Predicted effects of mutations in a nanobody against the peptide maturation system acyl carrier-related protein from Clostridium

The target was the peptide maturation system acyl carrier-related protein from Clostridium, possibly one domain of it: MKDKKIIREKLLDILSNKYKRNIDKKENIWDLNLLGKAIRMEPSDLLCFFFDIEKQFNITISEEDIVKGKIKTVNTITEVIYKQCI
The starting binder was a nanobody, numbered, like the target, sequentially along its chain: QVQLVESVGGLVQPGDSLRLSCAASGPEELLNRLAWFRQVPGKEREFVSHIFNVGITKYADSVEGRFTISRDSAKRTVYLQMNTLAPEDTAAYYCAALRKRYGDSSFLERVASWGQGTLVTVSS

Folding the sequences together gives this model.
């Protein structure tokens, strides 16, 4: 999806520039847990990233998506953002 | 505090194109979500198209592929390019500024501000 590609590219830009996670050069990394061994974000970084997302995309992420563990991978976060943009 | 001013519409022939514009003013945080609606006399306003500031767009099924929403961020202007117009596209067209999505709210439910409307007539 062209719209989801736009969202994902912005997410990767934030991760690279602010959180120094260069994951756009790794194949198949977009389904990996951001807190997992491949990416190793700290829980505090993920929380800041969550608020960066709400601010930069001008959205409110639903409690349901948080409770269901959707704030986990680049791809699941992309889907959450897309739902709130339409 | 958001003001929306549509361009003059027009009378066109079937198959013609027409471009509407809407100048938006107000606090930047209230202009992230801009949309077009239309209203046929005797019916409720219906969603046509929406653009979110990062470039995400949505279209009603009836116009997808024929209409294109776009934005000139330098001038705070949103456009609706309407191609392959048909008599059923005849309506008053309204620019709108929308709130963030809440719950399962529809696009119409999220409208915070309306423009004055502009008439587009496609001859039959």
């Amino acid at each position: 999806m062209k719209d989801k590609k736009i969202i994902r590219e912005k997410l990767l830009d934030i991760l690279s520039n602010k959180y120094k996670r260069n994951i756009d050069k790794k194949e198949n990394i977009w389904d990996l847990n951001l807190l997992g061994k491949a990416i190793r974000m700290e829980p505090s970084d993920l929380l800041c990233f969550f608020f960066d997302i709400e601010k930069q995309f001008n959205i409110t992420i639903s409690e349901e998506d948080i409770v269901k563990g959707k704030i986990k991978t680049v791809n699941t976060i992309t889907e959450v953002i897309y739902k709130q943009c339409i | 505090q958001v003001q929306l001013v549509e361009s003059v519409g027009g009378l066109v022939q079937p198959g013609d194109s027409l471009r509407l514009s809407c100048a938006a003013s107000g606090p930047e945080e209230l202009l992230n979500r801009l949309a077009w609606f239309r209203q046929v006399p005797g019916k409720e306003r219906e969603f046509v198209s929406h653009i979110f500031n990062v470039g995400i767009t949505k279209y009603a099924d009836s116009v997808e592929g024929r209409f294109t929403i776009s934005r000139d961020s330098a001038k705070r202007t949103v456009y609706l390019q309407m191609n392959t117009l048909a008599p059923e596209d005849t309506a008053a067209y309204y620019c709108a500024a929308l709130r963030k999505r809440y719950g399962d709210s529809s696009f119409l439910e999220r409208v915070a501000s309306w423009g004055q409307g502009t008439l587009v007539t496609v001859s039959s």
Every structure and every ranking reported here was computed, and no binding measurement stands behind any of them.

The first candidate carried a single mutation, I56→F, in CDR2, the second binding loop. Were I56→F adopted, the target was predicted to be held far more weakly than by the starting design, which served as the first baseline. There, I56 sat against D3 and I7 in a target helix and C85 near the target's C-terminus. With F56 the complex could not be modelled reliably, so its new contacts are unknown. Phenylalanine is larger than isoleucine and aromatic, and it may not have fitted the space that isoleucine filled. The baseline kept I56.

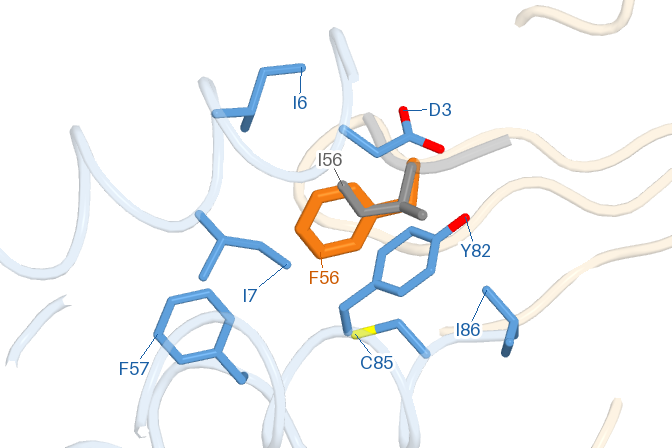
Close-up of I56→F, with the old side chain in gray, the new one in orange, and target residues D3, I6, I7, F57, Y82, C85 and I86 in blue. Each close-up shows one of several predicted models, with close polar atoms joined by dashes; only those that persist from model to model count as bonds in the text.

The next candidate combined N32→H in CDR1 with Y102→T, D104→N and F107→Y in CDR3. Together, these mutations in the binder were predicted to strengthen binding to the target. H32 stayed against the target's N58, as N32 had been, and Y107 stayed against I86, the target's last residue, as F107 had been. Positions 102 and 104 had no steady contact with the target before or after. The visible gains lay in CDR2, where the unchanged H50 and K58 now also rested on I86. Tyrosine adds a polar hydroxyl to the aromatic ring of phenylalanine, which may suit the exposed end of a chain, but the four mutations were not separated and none can be credited alone. All four passed into the baseline.

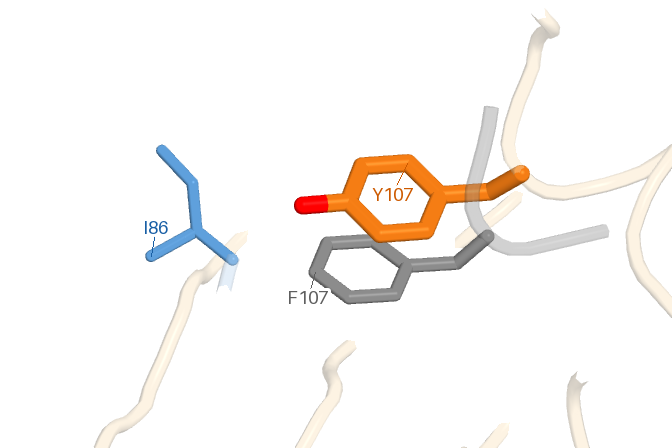
Close-up of F107→Y, showing the old and new side chains beside target residue I86.

A single CDR3 mutation, A112→D, was then placed on the new baseline. In the presence of A112→D, predicted binding to the target appeared essentially unaffected. A112 had no steady contact with the target, and neither did D112. The change from a small, nonpolar side chain to a negatively charged one was large in chemical terms, so the flat result most likely reflects the distance of this position from the target. The baseline kept A112.

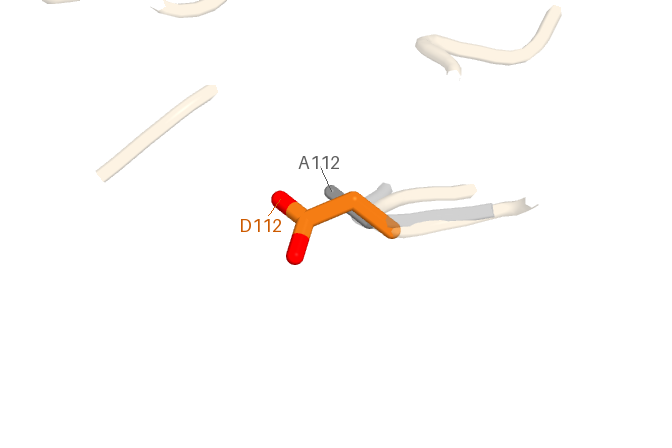
Close-up of A112→D, with no target residue close enough to be drawn.

Another candidate paired F52→Y in CDR2 with Y107→L in CDR3. The prediction placed this pair below the baseline. F52 had packed against N58 and C85 of the target. Y52 packed against F57 and C85 instead, and its side chain gained hydrogen bonds to the backbone of F57 and N58. At the other site, L107 lost the contact that Y107 had made with I86. The lost aromatic contact at I86 may have outweighed the new hydrogen bonds, although the pair was not split to test this. F52 and Y107 both stayed in the baseline.

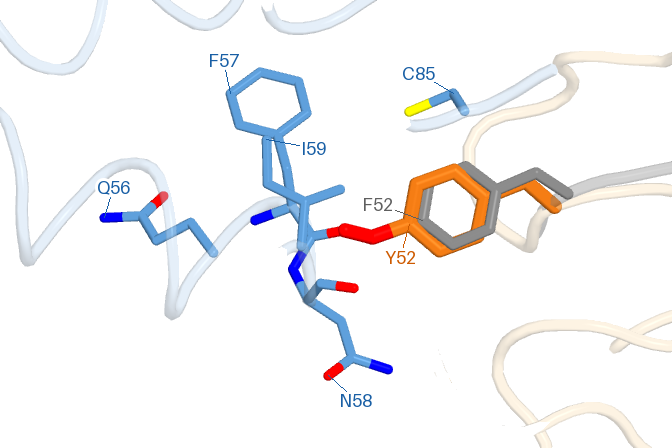
Close-up of F52→Y, with target residues Q56, F57, N58, I59 and C85.

Two neighboring CDR2 residues changed together in the candidate with T57→F and K58→F. Assuming the binder acquired both, the complex with the target was predicted to be far less stable. In the baseline, the backbone of T57 hydrogen-bonded to D3 of the target, while the side chain of K58 lay against I86. No dependable placement emerged for the double mutant, so neither phenylalanine can be assigned a contact. Two bulky aromatic side chains in a row may have been too much for this close-fitting stretch, but their separate effects are unknown. T57 and K58 were retained.

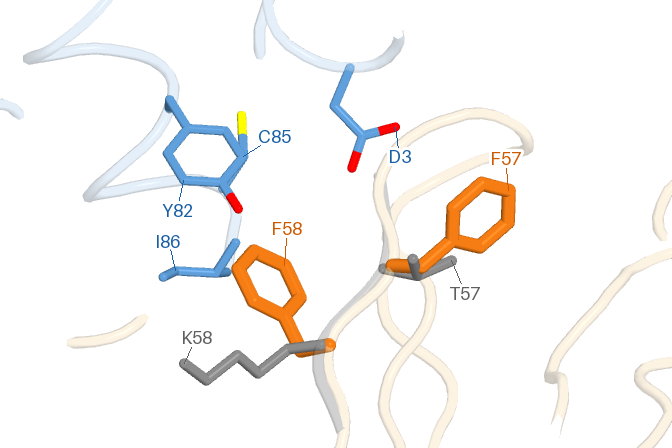
Close-up of T57→F and K58→F, with the variant laid onto the earlier design's pose near target residues D3, Y82, C85 and I86.

Position 52 was then changed alone, by F52→L. Should F52→L be adopted, the target was predicted to be held more tightly. F52 had packed against both N58 and C85, whereas L52 kept only C85. Nearby, the binder's V54 gained a contact with F57 of the target, and K58 lost its contact with I86. The contact count therefore gives no simple explanation. One inference is that a large aromatic ring was not needed here, and that a smaller side chain let the loop settle better. L52 replaced F52 in the baseline.

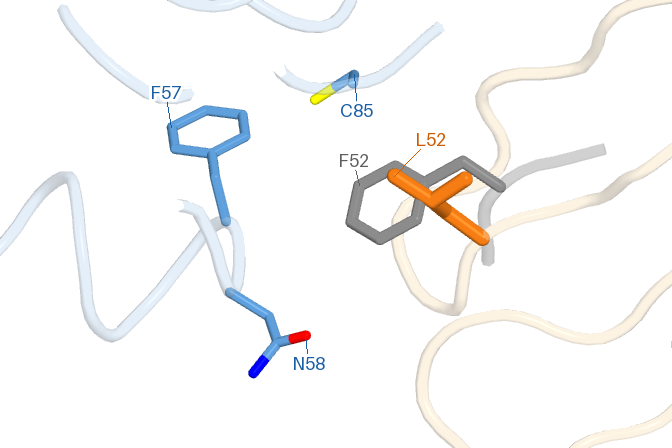
Close-up of F52→L, with target residues F57, N58 and C85.

The adjacent residue was tested by the single mutation N53→S. N53→S in the binder was predicted to leave binding to the target about as it was. Neither N53 nor S53 had a steady contact with the target. K58 recovered its contact with I86, but this brought no appreciable predicted gain. Asparagine and serine are both small, polar and uncharged, which fits the neutral result. The baseline kept N53.

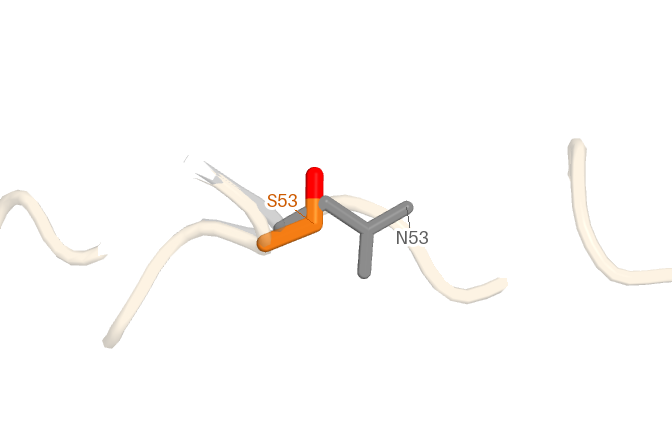
Close-up of N53→S, with no target residue close enough to be drawn.

The same serine returned in a candidate with L52→N and N53→S. In the presence of the pair, predicted binding to the target appeared greatly enhanced. L52 had packed against C85, while N52 only grazed it, and S53 again had no steady contact. The gains appeared elsewhere: H32 hydrogen-bonded to N58, I56 reached Y82, and K58 lay against I86. Because N53→S alone had been neutral, L52→N probably drove the improvement, either by itself or in concert with S53. A small polar side chain may suit position 52 better than a greasy one. Both mutations entered the baseline.

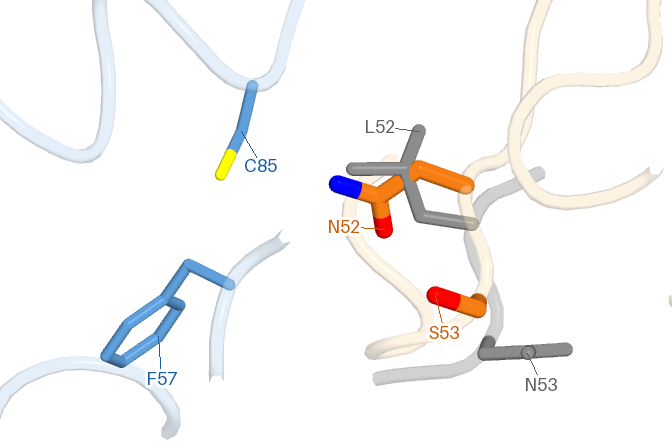
Close-up of L52→N and N53→S, with target residues F57 and C85.

Four mutations followed in one candidate: H50→N, N52→S and K58→A in CDR2, and Y107→F in CDR3. The prediction placed the set far below the baseline. H50 had packed against I86, but N50 only grazed it. S52 touched C85 as lightly as N52 had, and A58 still lay against I86. Y107 had both packed against I86 and hydrogen-bonded through its side chain to that residue's backbone. F107 kept the packing and lost the hydrogen bond, as expected for a ring without a hydroxyl. That loss may have contributed, but the four effects cannot be separated. None was carried forward.

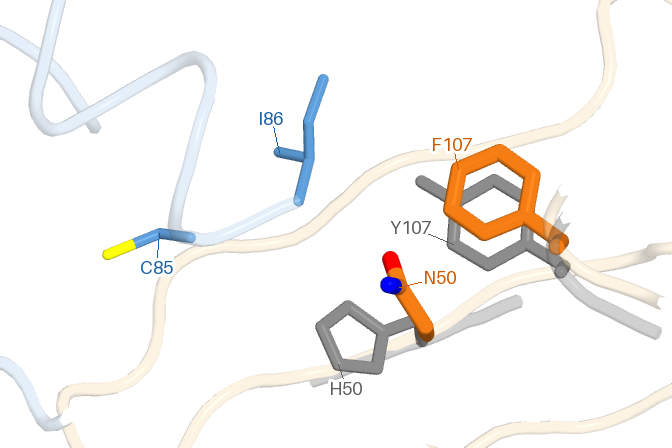
Close-up of H50→N and Y107→F, with target residues C85 and I86.

A CDR2 mutation, N52→D, was next joined to a CDR3 mutation, K100→P. Assuming the binder acquired both, its complex with the target was predicted to be far less stable. N52 had made only a light contact with C85, while K100 had packed against N58 and I59 in a target loop. The altered complex could not be positioned with confidence, leaving the contacts of D52 and P100 unresolved. Proline is short and rigid and cannot reproduce the long side chain of lysine, which may account for part of the loss. The added negative charge at position 52 may also have mattered. N52 and K100 remained.

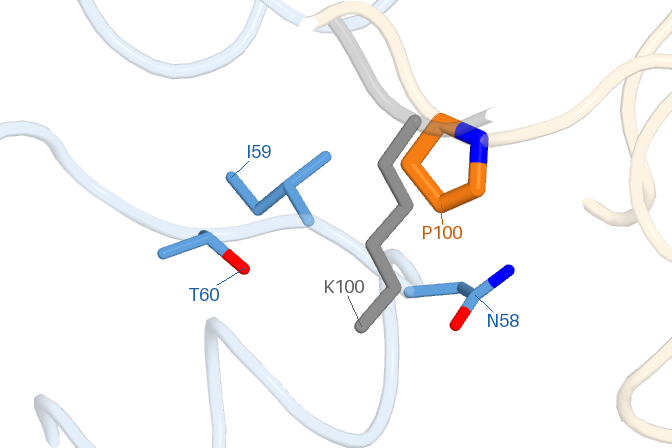
Close-up of K100→P, with target residues N58, I59 and T60.

R33→H in CDR1 and K58→Y in CDR2 made up another candidate. Should both be adopted, the target was predicted to be held far more weakly. The side chain of R33 had hydrogen-bonded to N58 of the target, both to its side chain and to its backbone. H33 made neither bond and only brushed N58. Y58, by contrast, still packed against I86 as K58 had. The shorter histidine probably could not replace the reach of arginine, although a cost from K58→Y is not excluded. Both original residues stayed in the baseline.

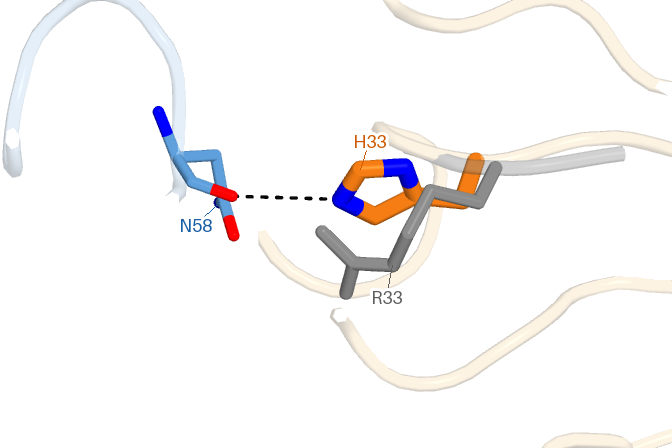
Close-up of R33→H, with target residue N58.

N52→A then tested position 52 alone. N52→A in the binder was predicted to weaken binding to the target. A52 grazed C85 just as N52 had, so the direct contact does not explain the drop. The one recorded loss was nearby, where V54 no longer packed against K10 of the target. Alanine is small but lacks the polar group of asparagine, which suggests that polarity, and not merely small size, was useful here. N52 was kept.

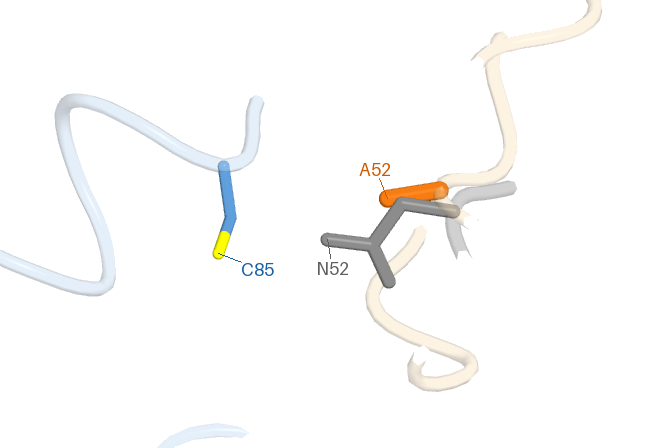
Close-up of N52→A, with target residue C85.

The following candidate spread four mutations over all three loops: H32→L, R33→S, T57→G and R101→N. In their presence, predicted binding to the target appeared greatly diminished. In the baseline, H32 packed against and hydrogen-bonded to N58, and R33 made its two hydrogen bonds to the same residue. The backbone of T57 bonded to D3. R101 bonded through its side chain to the backbone of K83, and through its own backbone to Q84. The mutant complex had no trustworthy modelled arrangement. Replacing both arginines removed two long, charged side chains, a likely but unisolated source of the loss. All four original residues stayed.

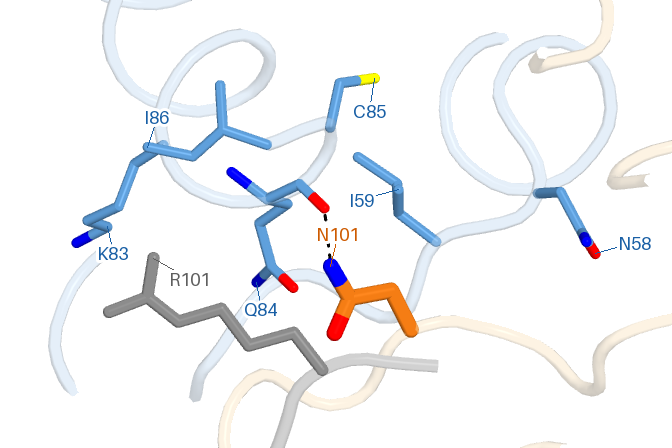
Close-up of R101→N, with target residues N58, I59, K83, Q84, C85 and I86.

V54→T in CDR2 was combined with R110→T in CDR3. The prediction placed this candidate far below the baseline. V54 had packed against K10 and F57, and T54 kept only F57. R110 had hydrogen-bonded through its side chain to the backbone of I86, while T110 had no steady contact. R33 and R101 now bonded to the backbone of I86, but R33 gave up both its bonds to N58, and H32 lost its own hydrogen bond there. Threonine is too short to stand in for arginine, so losing R110 may have prompted this rearrangement. V54→T could also have contributed, and neither mutation was retained.

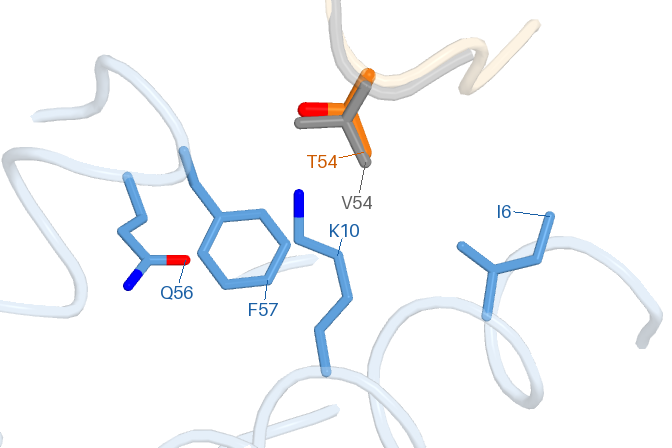
Close-up of V54→T, with target residues I6, K10, Q56 and F57.

Another four-part candidate carried L34→M in CDR1, V54→I and K58→H in CDR2, and Y107→I in CDR3. Assuming the binder acquired all four, the complex with the target was predicted to be far less stable. Position 34 had no steady contact either way. I54 kept F57 but lost K10. H58 packed against Y82, C85 and I86, and its side chain hydrogen-bonded to the backbone of Y82. The binder's F47 also gained a contact with I86. Against these gains, I107 kept its packing on I86 but lost the hydrogen bond, and R101 lost its backbone bond to Q84. Isoleucine has no polar group to replace the tyrosine hydroxyl, a plausible partial reason. The baseline was unchanged.

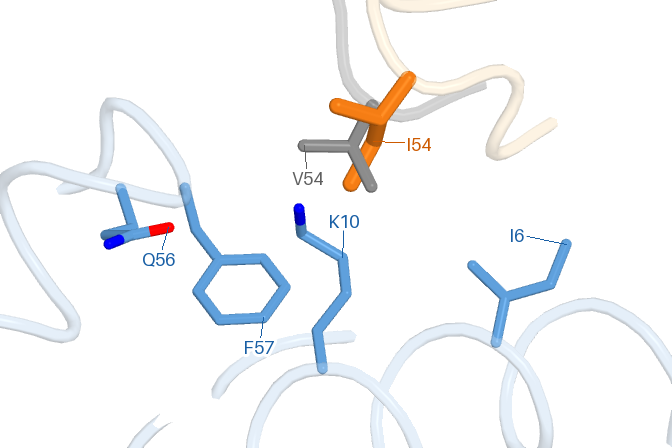
Close-up of V54→I, with target residues I6, K10, Q56 and F57.

N52→K and T57→P in CDR2 were tested with R101→T and R110→K in CDR3. Should this set be adopted, the target was predicted to be held far more weakly. The baseline residues at these positions supplied a light touch on C85 from N52, the T57 backbone bond to D3, the R101 bonds to K83 and Q84, and the R110 side-chain bond to the backbone of I86. None could be traced in the mutant, whose pose was unreliable. Proline constrains the backbone, on which the T57 bond depends, and this may have contributed. The set does not reveal which mutation cost most, and none was carried forward.

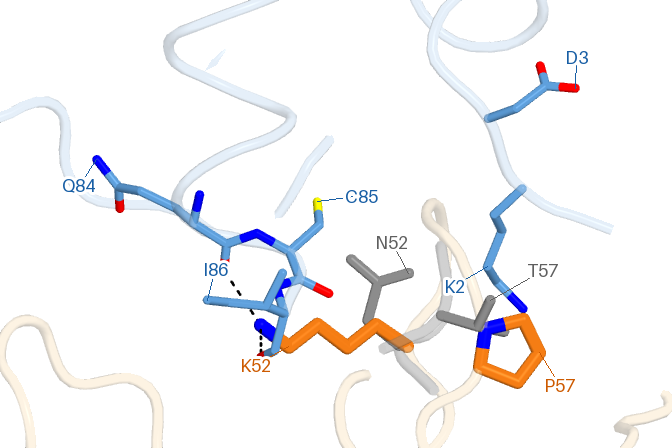
Close-up of N52→K and T57→P, with target residues K2, D3, Q84, C85 and I86.

The next candidate joined R33→L, I56→T, R101→F and Y107→H. Together in the binder, they were predicted to weaken binding to the target severely. R33 had bonded to N58, and R101 to K83 and Q84. I56 had packed against D3, I7, Y82 and C85, and Y107 had both packed against and bonded to I86. The model offered no credible placement for the replacements. Leucine and phenylalanine cannot make the side-chain hydrogen bonds of the arginines they replaced, which may explain part of the result. The baseline retained all four of its residues.

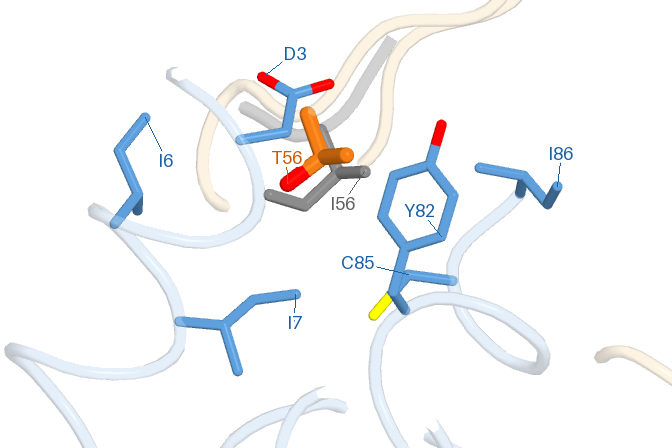
Close-up of I56→T, with the variant laid onto the earlier design's pose near target residues D3, I6, I7, Y82, C85 and I86.

R33→Y and V54→L formed a further pair. In the presence of both, predicted binding to the target appeared diminished. The side chain of Y33 kept a hydrogen bond to the backbone of N58 but lost the one to the N58 side chain. L54 packed against K10 and F57 just as V54 had, and R101 gained packing against Q84. Tyrosine is polar but lacks the positive charge of arginine, and it seems to have been only a partial substitute. A small cost from V54→L cannot be ruled out. R33 and V54 were kept.

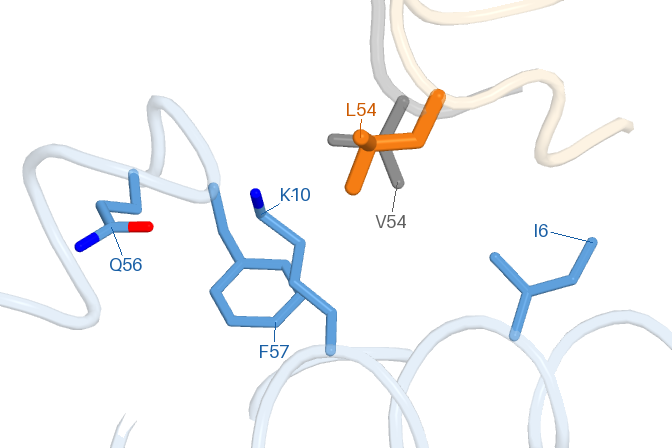
Close-up of V54→L, with target residues I6, K10, Q56 and F57.

R33→T was also paired with Y107→F. The prediction placed the pair below the baseline. T33 had no steady contact with the target, so both R33 bonds to N58 were gone. F107 only skimmed I86 and lost the hydrogen bond to its backbone. The unchanged H32, R101 and R110 also lost hydrogen bonds, to N58, Q84 and the backbone of I86 respectively. Threonine is shorter than arginine and uncharged, which probably explains the lost contact at N58, but the share of each mutation in the overall drop is unresolved. Neither entered the baseline.

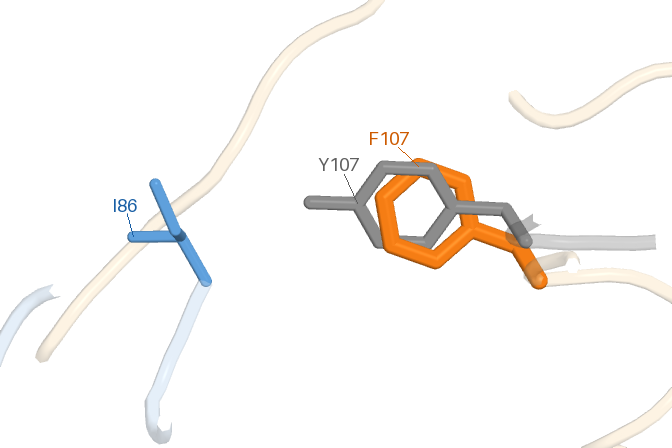
Close-up of Y107→F, with target residue I86.

The overall best design was therefore the baseline established by L52→N and N53→S. Relative to the starting nanobody, it carried N32→H, F52→N, N53→S, Y102→T, D104→N and F107→Y, and it was predicted to bind far better.
Best design: QVQLVESVGGLVQPGDSLRLSCAASGPEELLHRLAWFRQVPGKEREFVSHINSVGITKYADSVEGRFTISRDSAKRTVYLQMNTLAPEDTAAYYCAALRKRTGNSSYLERVASWGQGTLVTVSS

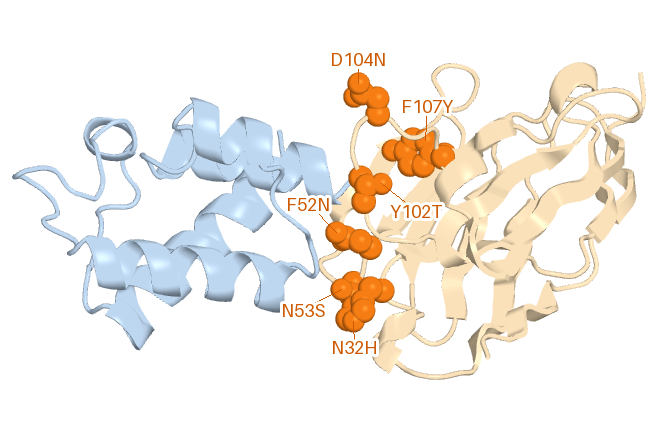
The whole complex of the best design, with the target in pale blue, the binder in pale orange, and the side chains that differ from the start as orange spheres.

The predictions favor a binder that grips two neighboring parts of this target: the loop around N58 and the C-terminal end from Y82 to I86. At N58, they favor a long, charged arginine at position 33, supported by H32. Every candidate that replaced R33 fell, though always alongside another mutation. K100 adds packing on N58 and I59, and its only replacement, proline, came in a failed pair. At the C-terminal end, the predictions favor tyrosine at 107, which combines an aromatic surface with a hydrogen bond to the backbone of I86. R101 and R110 supply further hydrogen bonds, and candidates lacking either arginine fared far worse, again in combinations. H50 and K58 add packing on I86, but their individual worth was not isolated.

In CDR2, the clearest lessons come from single mutations. Position 56 favors isoleucine, set among D3, I7, Y82 and C85, over the larger phenylalanine. Position 52 favors a small polar residue: leucine improved on phenylalanine, and alanine was worse than asparagine. Asparagine is the best supported choice, since serine, aspartate and lysine were tried only within losing combinations. V54 is best left as valine, although its replacements were never tested alone. T57 contributes through its backbone, so proline, glycine or a bulky aromatic there is a risk. Positions 53 and 112 tolerated the single changes tried and offer little direct leverage. The main things to avoid are shortening or neutralizing the arginines, removing the hydroxyl at 107, and crowding CDR2 with large rings.